# Substitutions in a minibinder against a Cohnella DUF6572 protein

The target was a DUF6572 domain-containing protein from Cohnella.

Target sequence: MSISESNVVDFIGTDRNENKVYLSISDHLGWTEAEEYNHLLLLQEKLNTYIEFVKSGQIYEDYPDACDKKIEIVLYSKFEISPIVREFLTRAEGFLRELGITLNQITKSE

Starting minibinder sequence: GMIIFMAVQDPELLERVLDGSDTLDLPDGQIVRARREGSYLRVDSDDPLATIFALVDLFDEARRAAQ

Computed backbone of the complex, before any changes:
């Protein structure tokens, strides 16, 4: 149930005060030079899984209340993202916006 | 608050973790209401960032203990 399990949507969330559904990724991995390449591959695979969850309509079978709500993907990172990852996320945000999906990233604070 | 649905991959592990309770004591000290709803575990949270990471830690530890 984390970024390491690339074929799983980890978390679906809703706030009663907002008309939104959150699809959340838990990312506990670091961004050292040794880790960065493989970590980006996992993130790309994970995002593709989330996109397919929405595009296939599986989200509406599993959570029917999503039908009238805006969809936001949230990357919850344990560690601060690097410039390369931010560039990747910027491009991903543009792509997702064309699909009607908002992308956000939040780093765990101490 | 938020309602969080966590994917259930191992129903037997989930039953061991819940142990018949409708609450979970998370490793960071949170106590959250939780119950299984179909393919998901429903969790009520006022702090989704903290709850998500704490849930990950809880189930990672439970998986290790089951091996």
């Amino acid at each position: 149930m984390s970024i390491s399990e690339s074929n799983v949507v980890d978390f679906i969330g809703t706030d009663r005060n907002e008309n939104k559904v959150y699809l959340s990724i838990s990312d506990h991995l670091g961004w050292t030079e040794a880790e960065e390449y493989n970590h980006l591959l996992l993130l790309q695979e994970k995002l593709n899984t989330y996109i397919e969850f929405v595009k296939s309509g599986q989200i509406y079978e599993d959570y029917p209340d999503a039908c009238d709500k805006k969809i936001e993907i949230v990357l919850y990172s344990k560690f601060e993202i690097s410039p390369i990852v931010r560039e990747f996320l910027t491009r991903a945000e543009g792509f997702l916006r064309e699909l009607g999906i908002t992308l956000n990233q939040i780093t765990k604070s101490e | 608050g938020m309602i969080i649905f966590m994917a259930v991959q191992d129903p037997e592990l989930l039953e061991r973790v819940l142990d018949g309770s409708d609450t979970l004591d998370l490793p960071d000290g949170q106590i959250v209401r939780a119950r299984r709803e179909g393919s998901y575990l429903r969790v009520d949270s006022d702090d989704p960032l903290a709850t998500i990471f704490a849930l990950v830690d809880l189930f990672d530890e439970a998986r290790r203990a089951a091996q």

The structures and binding outcomes described here all came from a predictive model, and none was measured.

Step 1. I3V/L55D was predicted to weaken binding greatly relative to the starting design, which remained the template. Binder I3, in the first strand, had made a backbone hydrogen bond with target T14, while L55, in the second helix, only grazed target F11. The variant could not be placed reliably. A charge in hydrophobic surroundings may have been costly, but neither substitution was tested alone.

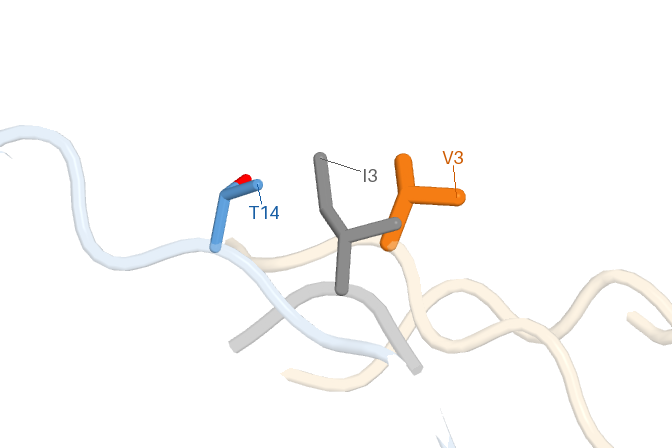
I3V beside target T14, with the old side chain in gray, the new one in orange and the target in blue. The close-ups each come from a single predicted structure, whose polar contacts are dashed; the discussion ignores those that don't recur across predictions.

Step 2. M6R/I52V left predicted binding about the same and was not kept. Binder R6 lay against target M1 and F11 as methionine had, presumably using its aliphatic stem. V52 retained target F11 and Y76 and added S26. Elsewhere, binder F53 gained target H28, while M2 lost target D15 and A7 lost its backbone bond to target D10.

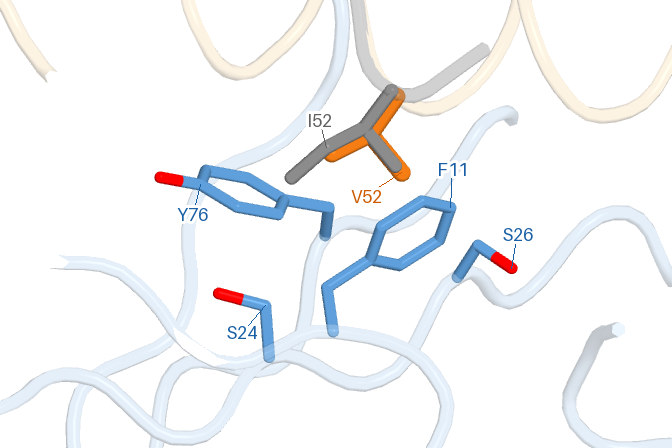
I52V with target F11, S24, S26 and Y76.

Step 3. A7D/F53I was less likely to bind, by the model. In the template, loop residue A7 bonded to the backbone of target D10, and helix residue F53 rested against target Y76, S77, K78 and K108. No dependable complex emerged, so repulsion from target D10 and loss of the aromatic ring were only possible explanations.

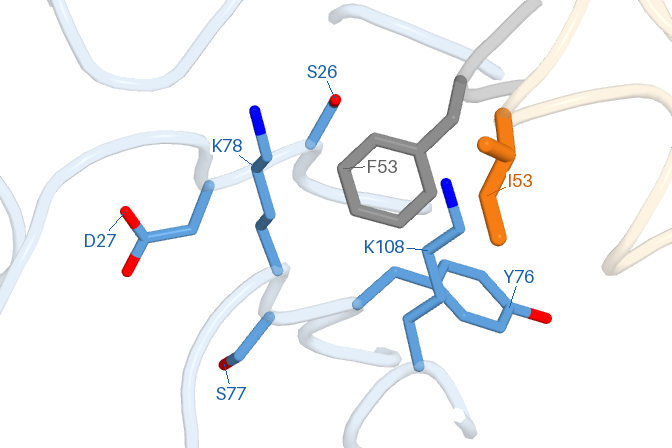
F53I with target S26, D27, Y76, S77, K78 and K108.

Step 4. I3R was predicted to be harmless but offered no gain, so the template stood. Arginine kept the backbone bond to target T14, although binder M2 lost contact with target D15. A position that binds through its main chain can often accept very different side chains.

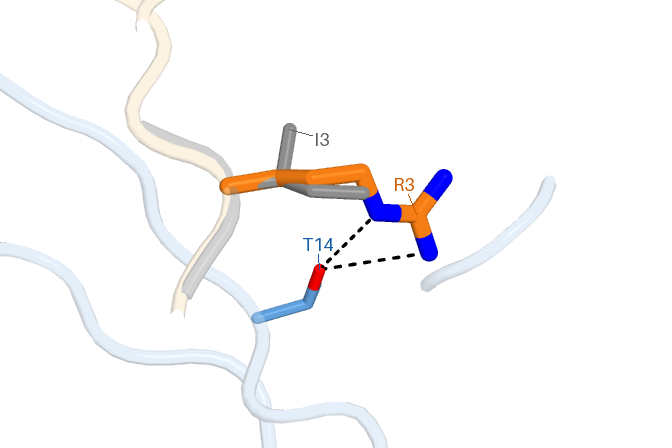
I3R beside target T14.

Step 5. Y40I/F53Y was predicted to impair binding. Binder Y40, in the fourth strand, had lightly touched target I12 and D62, and F53 had covered the patch around target Y76. The variant's placement was uncertain, and this pair alone could not show which substitution mattered.

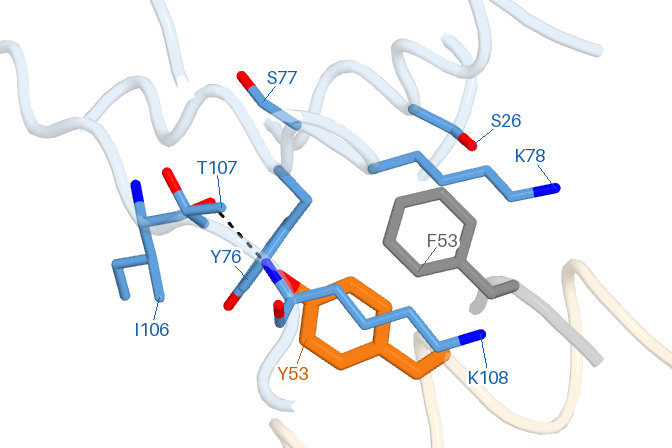
F53Y with target residues including Y76, S77, K78 and K108.

Step 6. Y40I alone also had a negative predicted effect. The tyrosine's marginal contacts with target I12 and D62 hardly explained this, and there was no trustworthy new interface to inspect. Its ring or hydroxyl may have contributed more than those contacts suggested, or it may have supported the binder's fold.

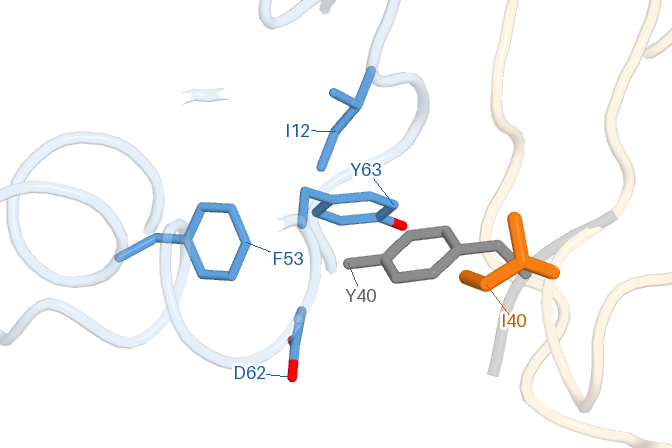
Y40I with the target's I12, F53, D62 and Y63.

Step 7. M6I/Q9M was predicted to be harmful. Binder M6 had lain against target M1 and F11, and Q9 against target V8, but the model could not position the variant with confidence. Since arginine had been tolerated at position 6, a long, flexible chain may fit there better than a branched one, though Q9M could equally have been responsible.

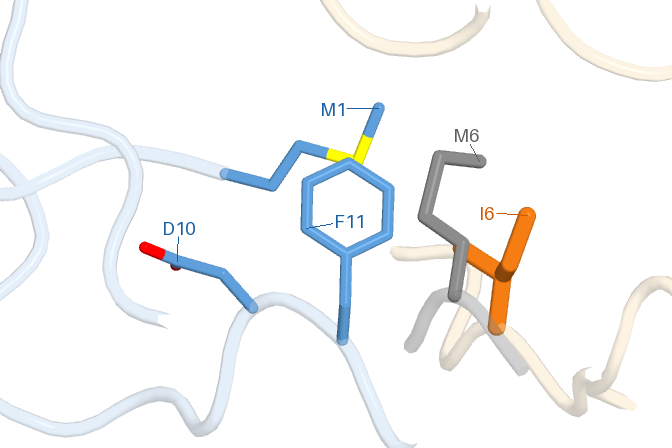
M6I with target M1, D10 and F11.

Step 8. F53Y by itself was predicted to weaken binding. It added only a hydroxyl to the ring that had sat against target Y76, S77, K78 and K108, yet no reliable arrangement resulted. The site may lack room or a hydrogen-bond partner for that group. Each half of step 5 was therefore unfavorable on its own.

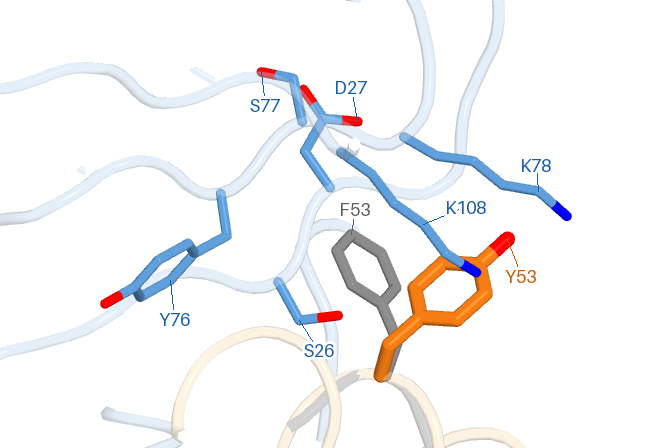
F53Y laid onto the template's pose, with target S26, D27, Y76, S77, K78 and K108.

Step 9. Q9N/L49P was predicted to strengthen binding greatly, and both substitutions entered the template. The shorter N9 only brushed target V8, against which glutamine had packed. Binder L49 had contacted target Y76 and K108, whereas P49 kept Y76 alone. These reduced contacts did not explain the gain. Proline often suits the start of a helix, where this residue sat, and a smaller side chain may have seated more easily.

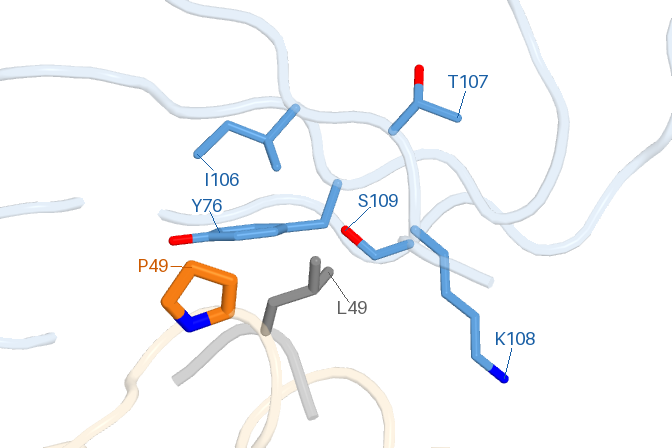
L49P with target Y76, I106, T107, K108 and S109.

Step 10. A7N was predicted to improve binding and was carried forward. Asparagine preserved alanine's backbone bond and packing with target D10, and added a hydrogen bond to the backbone of target V9 and a contact with V8. Binder Y40 also gained a hydrogen bond to target D62. The neutral amide probably helped by securing the target loop just beyond the paired strands.

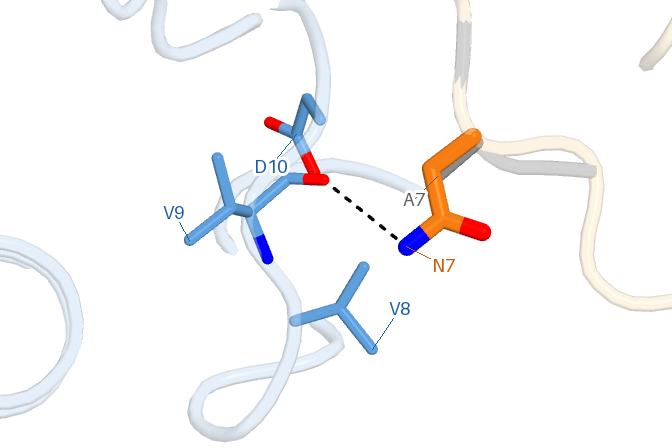
A7N with target V8, V9 and D10.

Step 11. M2L/F5L was less likely to bind than the new template, by the model. Binder L2 kept methionine's contacts with target T14 and Y22 and added D15. L5, like phenylalanine, bonded to the backbone of target I12 and lay against I12 and Y63. Nothing in these first-strand contacts accounted for the decline.

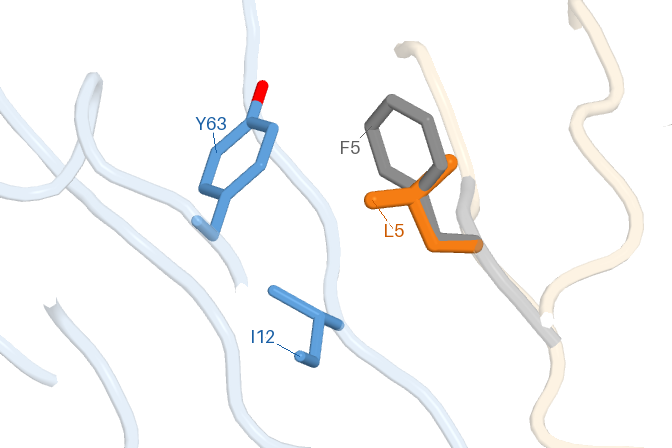
F5L with target I12 and Y63.

Step 12. F5L/N9Q had a positive predicted effect and became the template. L5 again preserved the contacts with target I12 and Y63. The restored Q9 reached target V8, where N9 had lacked a steady contact, while binder N7 let go of V8. Neither substitution was isolated, but the result cast suspicion on M2L in step 11 and suggested that L49P had driven step 9.

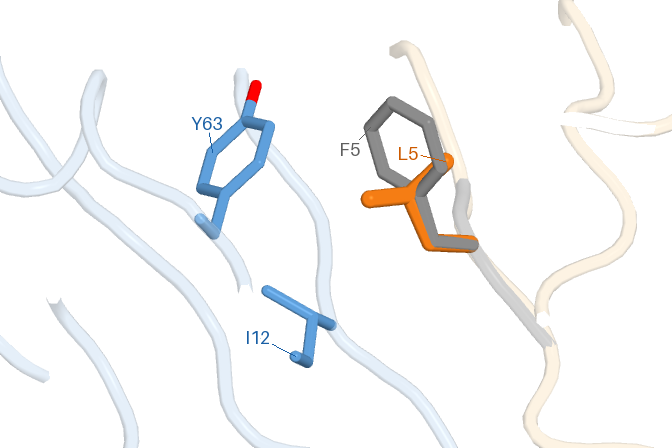
F5L beside target I12 and Y63.

Step 13. P49S made little difference to predicted binding, and proline stayed. Serine held the contact with target Y76 but lost the one proline now made with I106. The proline ring was thus apparently dispensable. Both residues are compact and common at helix starts, and either property might explain an advantage over leucine.

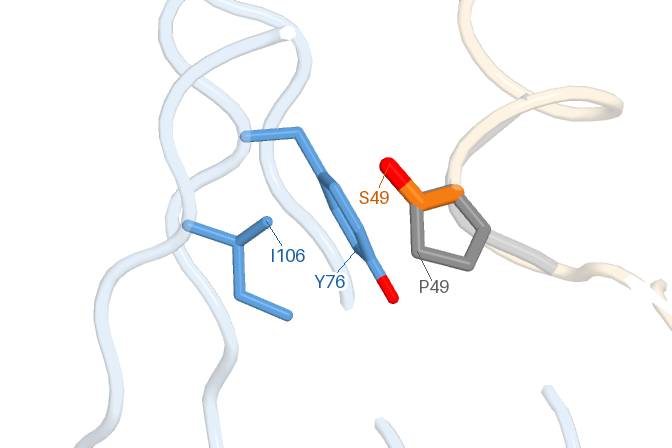
P49S with target Y76 and I106.

Step 14. M2L/L5F was predicted to impair binding. Binder L2 kept target Y22 but exchanged G13 for T14 and D15. F5 made the same contacts with target I12 and Y63 as leucine, and binder F53 regained target K78. Both variants containing M2L had now fared worse, whichever residue occupied position 5, suggesting that unbranched methionine fitted better beside target Y22.

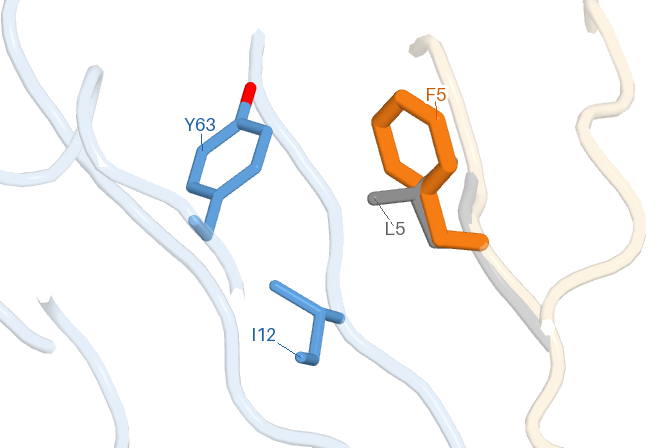
L5F with target I12 and Y63.

Step 15. I3E was predicted to be neutral and was not adopted. Glutamate maintained the backbone bond to target T14 and added a hydrogen bond to target Y63. That bond may have done little more than replace bonds to water. As with arginine, the main chain seemed to be what counted here.

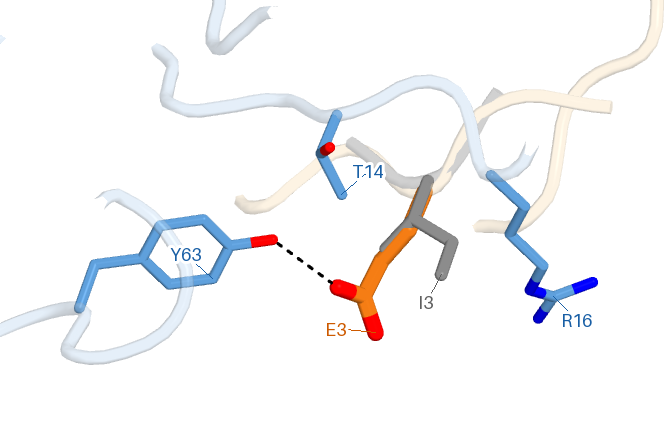
I3E with target T14, R16 and Y63.

Step 16. L5I/F59E was much less likely to bind, by the model. I5 kept its backbone bond and packing with target I12 but lost Y63. Binder E59 hydrogen-bonded to the backbone of target M1, a residue the phenylalanine had only skimmed. Meanwhile, binder Y40 lost both its packing with target I12 and its bond to D62. Branching near the backbone at position 5 may have disturbed this cluster, though the new charge on the helix could also have contributed.

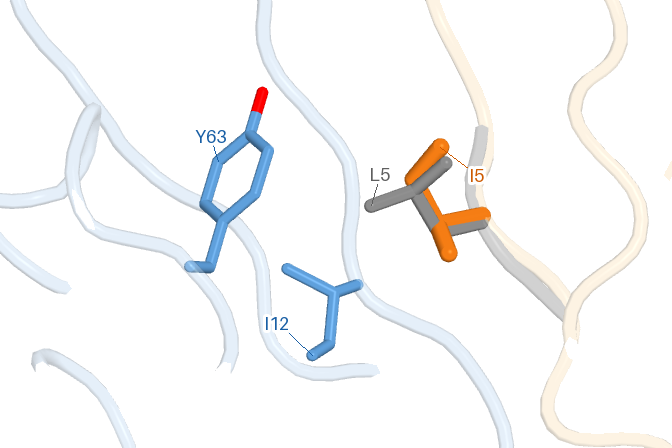
L5I with target I12 and Y63.

Step 17. F53L/R63Q was predicted to weaken binding severely. Binder L53 retained target K108 but lost Y76 and S77, while Q63 gave up only arginine's glancing contact with target M1. Loss of the broad, flat phenyl ring seemed the likelier cause, although the two substitutions were not separated.

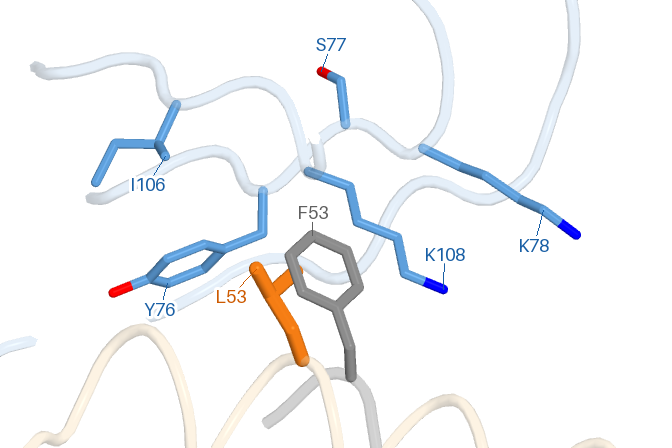
F53L with target Y76, S77, K78, I106 and K108.

The best design was the template from step 12. It carried F5L/A7N/L49P and was far more likely to bind than the starting design, by the model, with a confidently predicted interface.

Final sequence: GMIILMNVQDPELLERVLDGSDTLDLPDGQIVRARREGSYLRVDSDDPPATIFALVDLFDEARRAAQ

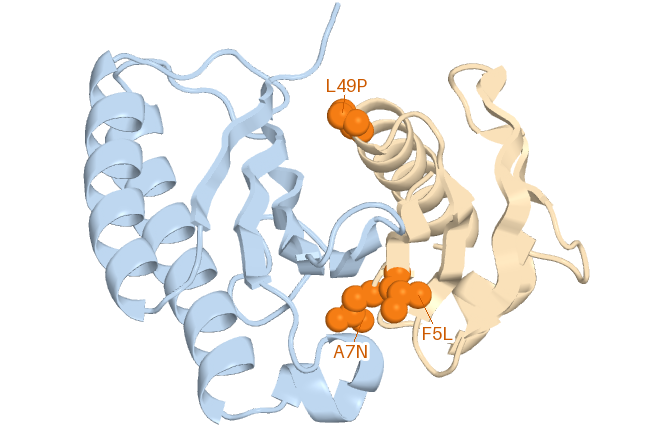
The final complex, with the target in pale blue, the binder in pale orange and the side chains of F5L/A7N/L49P as orange spheres.

The predictions favored a binder whose first strand and following loop paired with the target backbone, joining positions 3, 5 and 7 to target T14, I12 and D10. Position 3 tolerated either charge, while position 7 benefited from asparagine, whose amide could reach the backbone of target V9. Methionine appeared preferable at position 2, and leucine served at position 5 against target I12 and Y63, with binder Y40 nearby bonding to target D62.

The favored design also covered target F11 with hydrophobic side chains at binder positions 4, 6, 52 and 56, and met target Y76 with phenylalanine at 53 and a compact residue at 49, where proline and serine did about equally well. The predictions argued directly against Y40I and F53Y. From paired substitutions only, they also cautioned against aliphatic residues at 53, leucine at 2, isoleucine at 5 or 6, and acidic residues at 7, 55 or 59.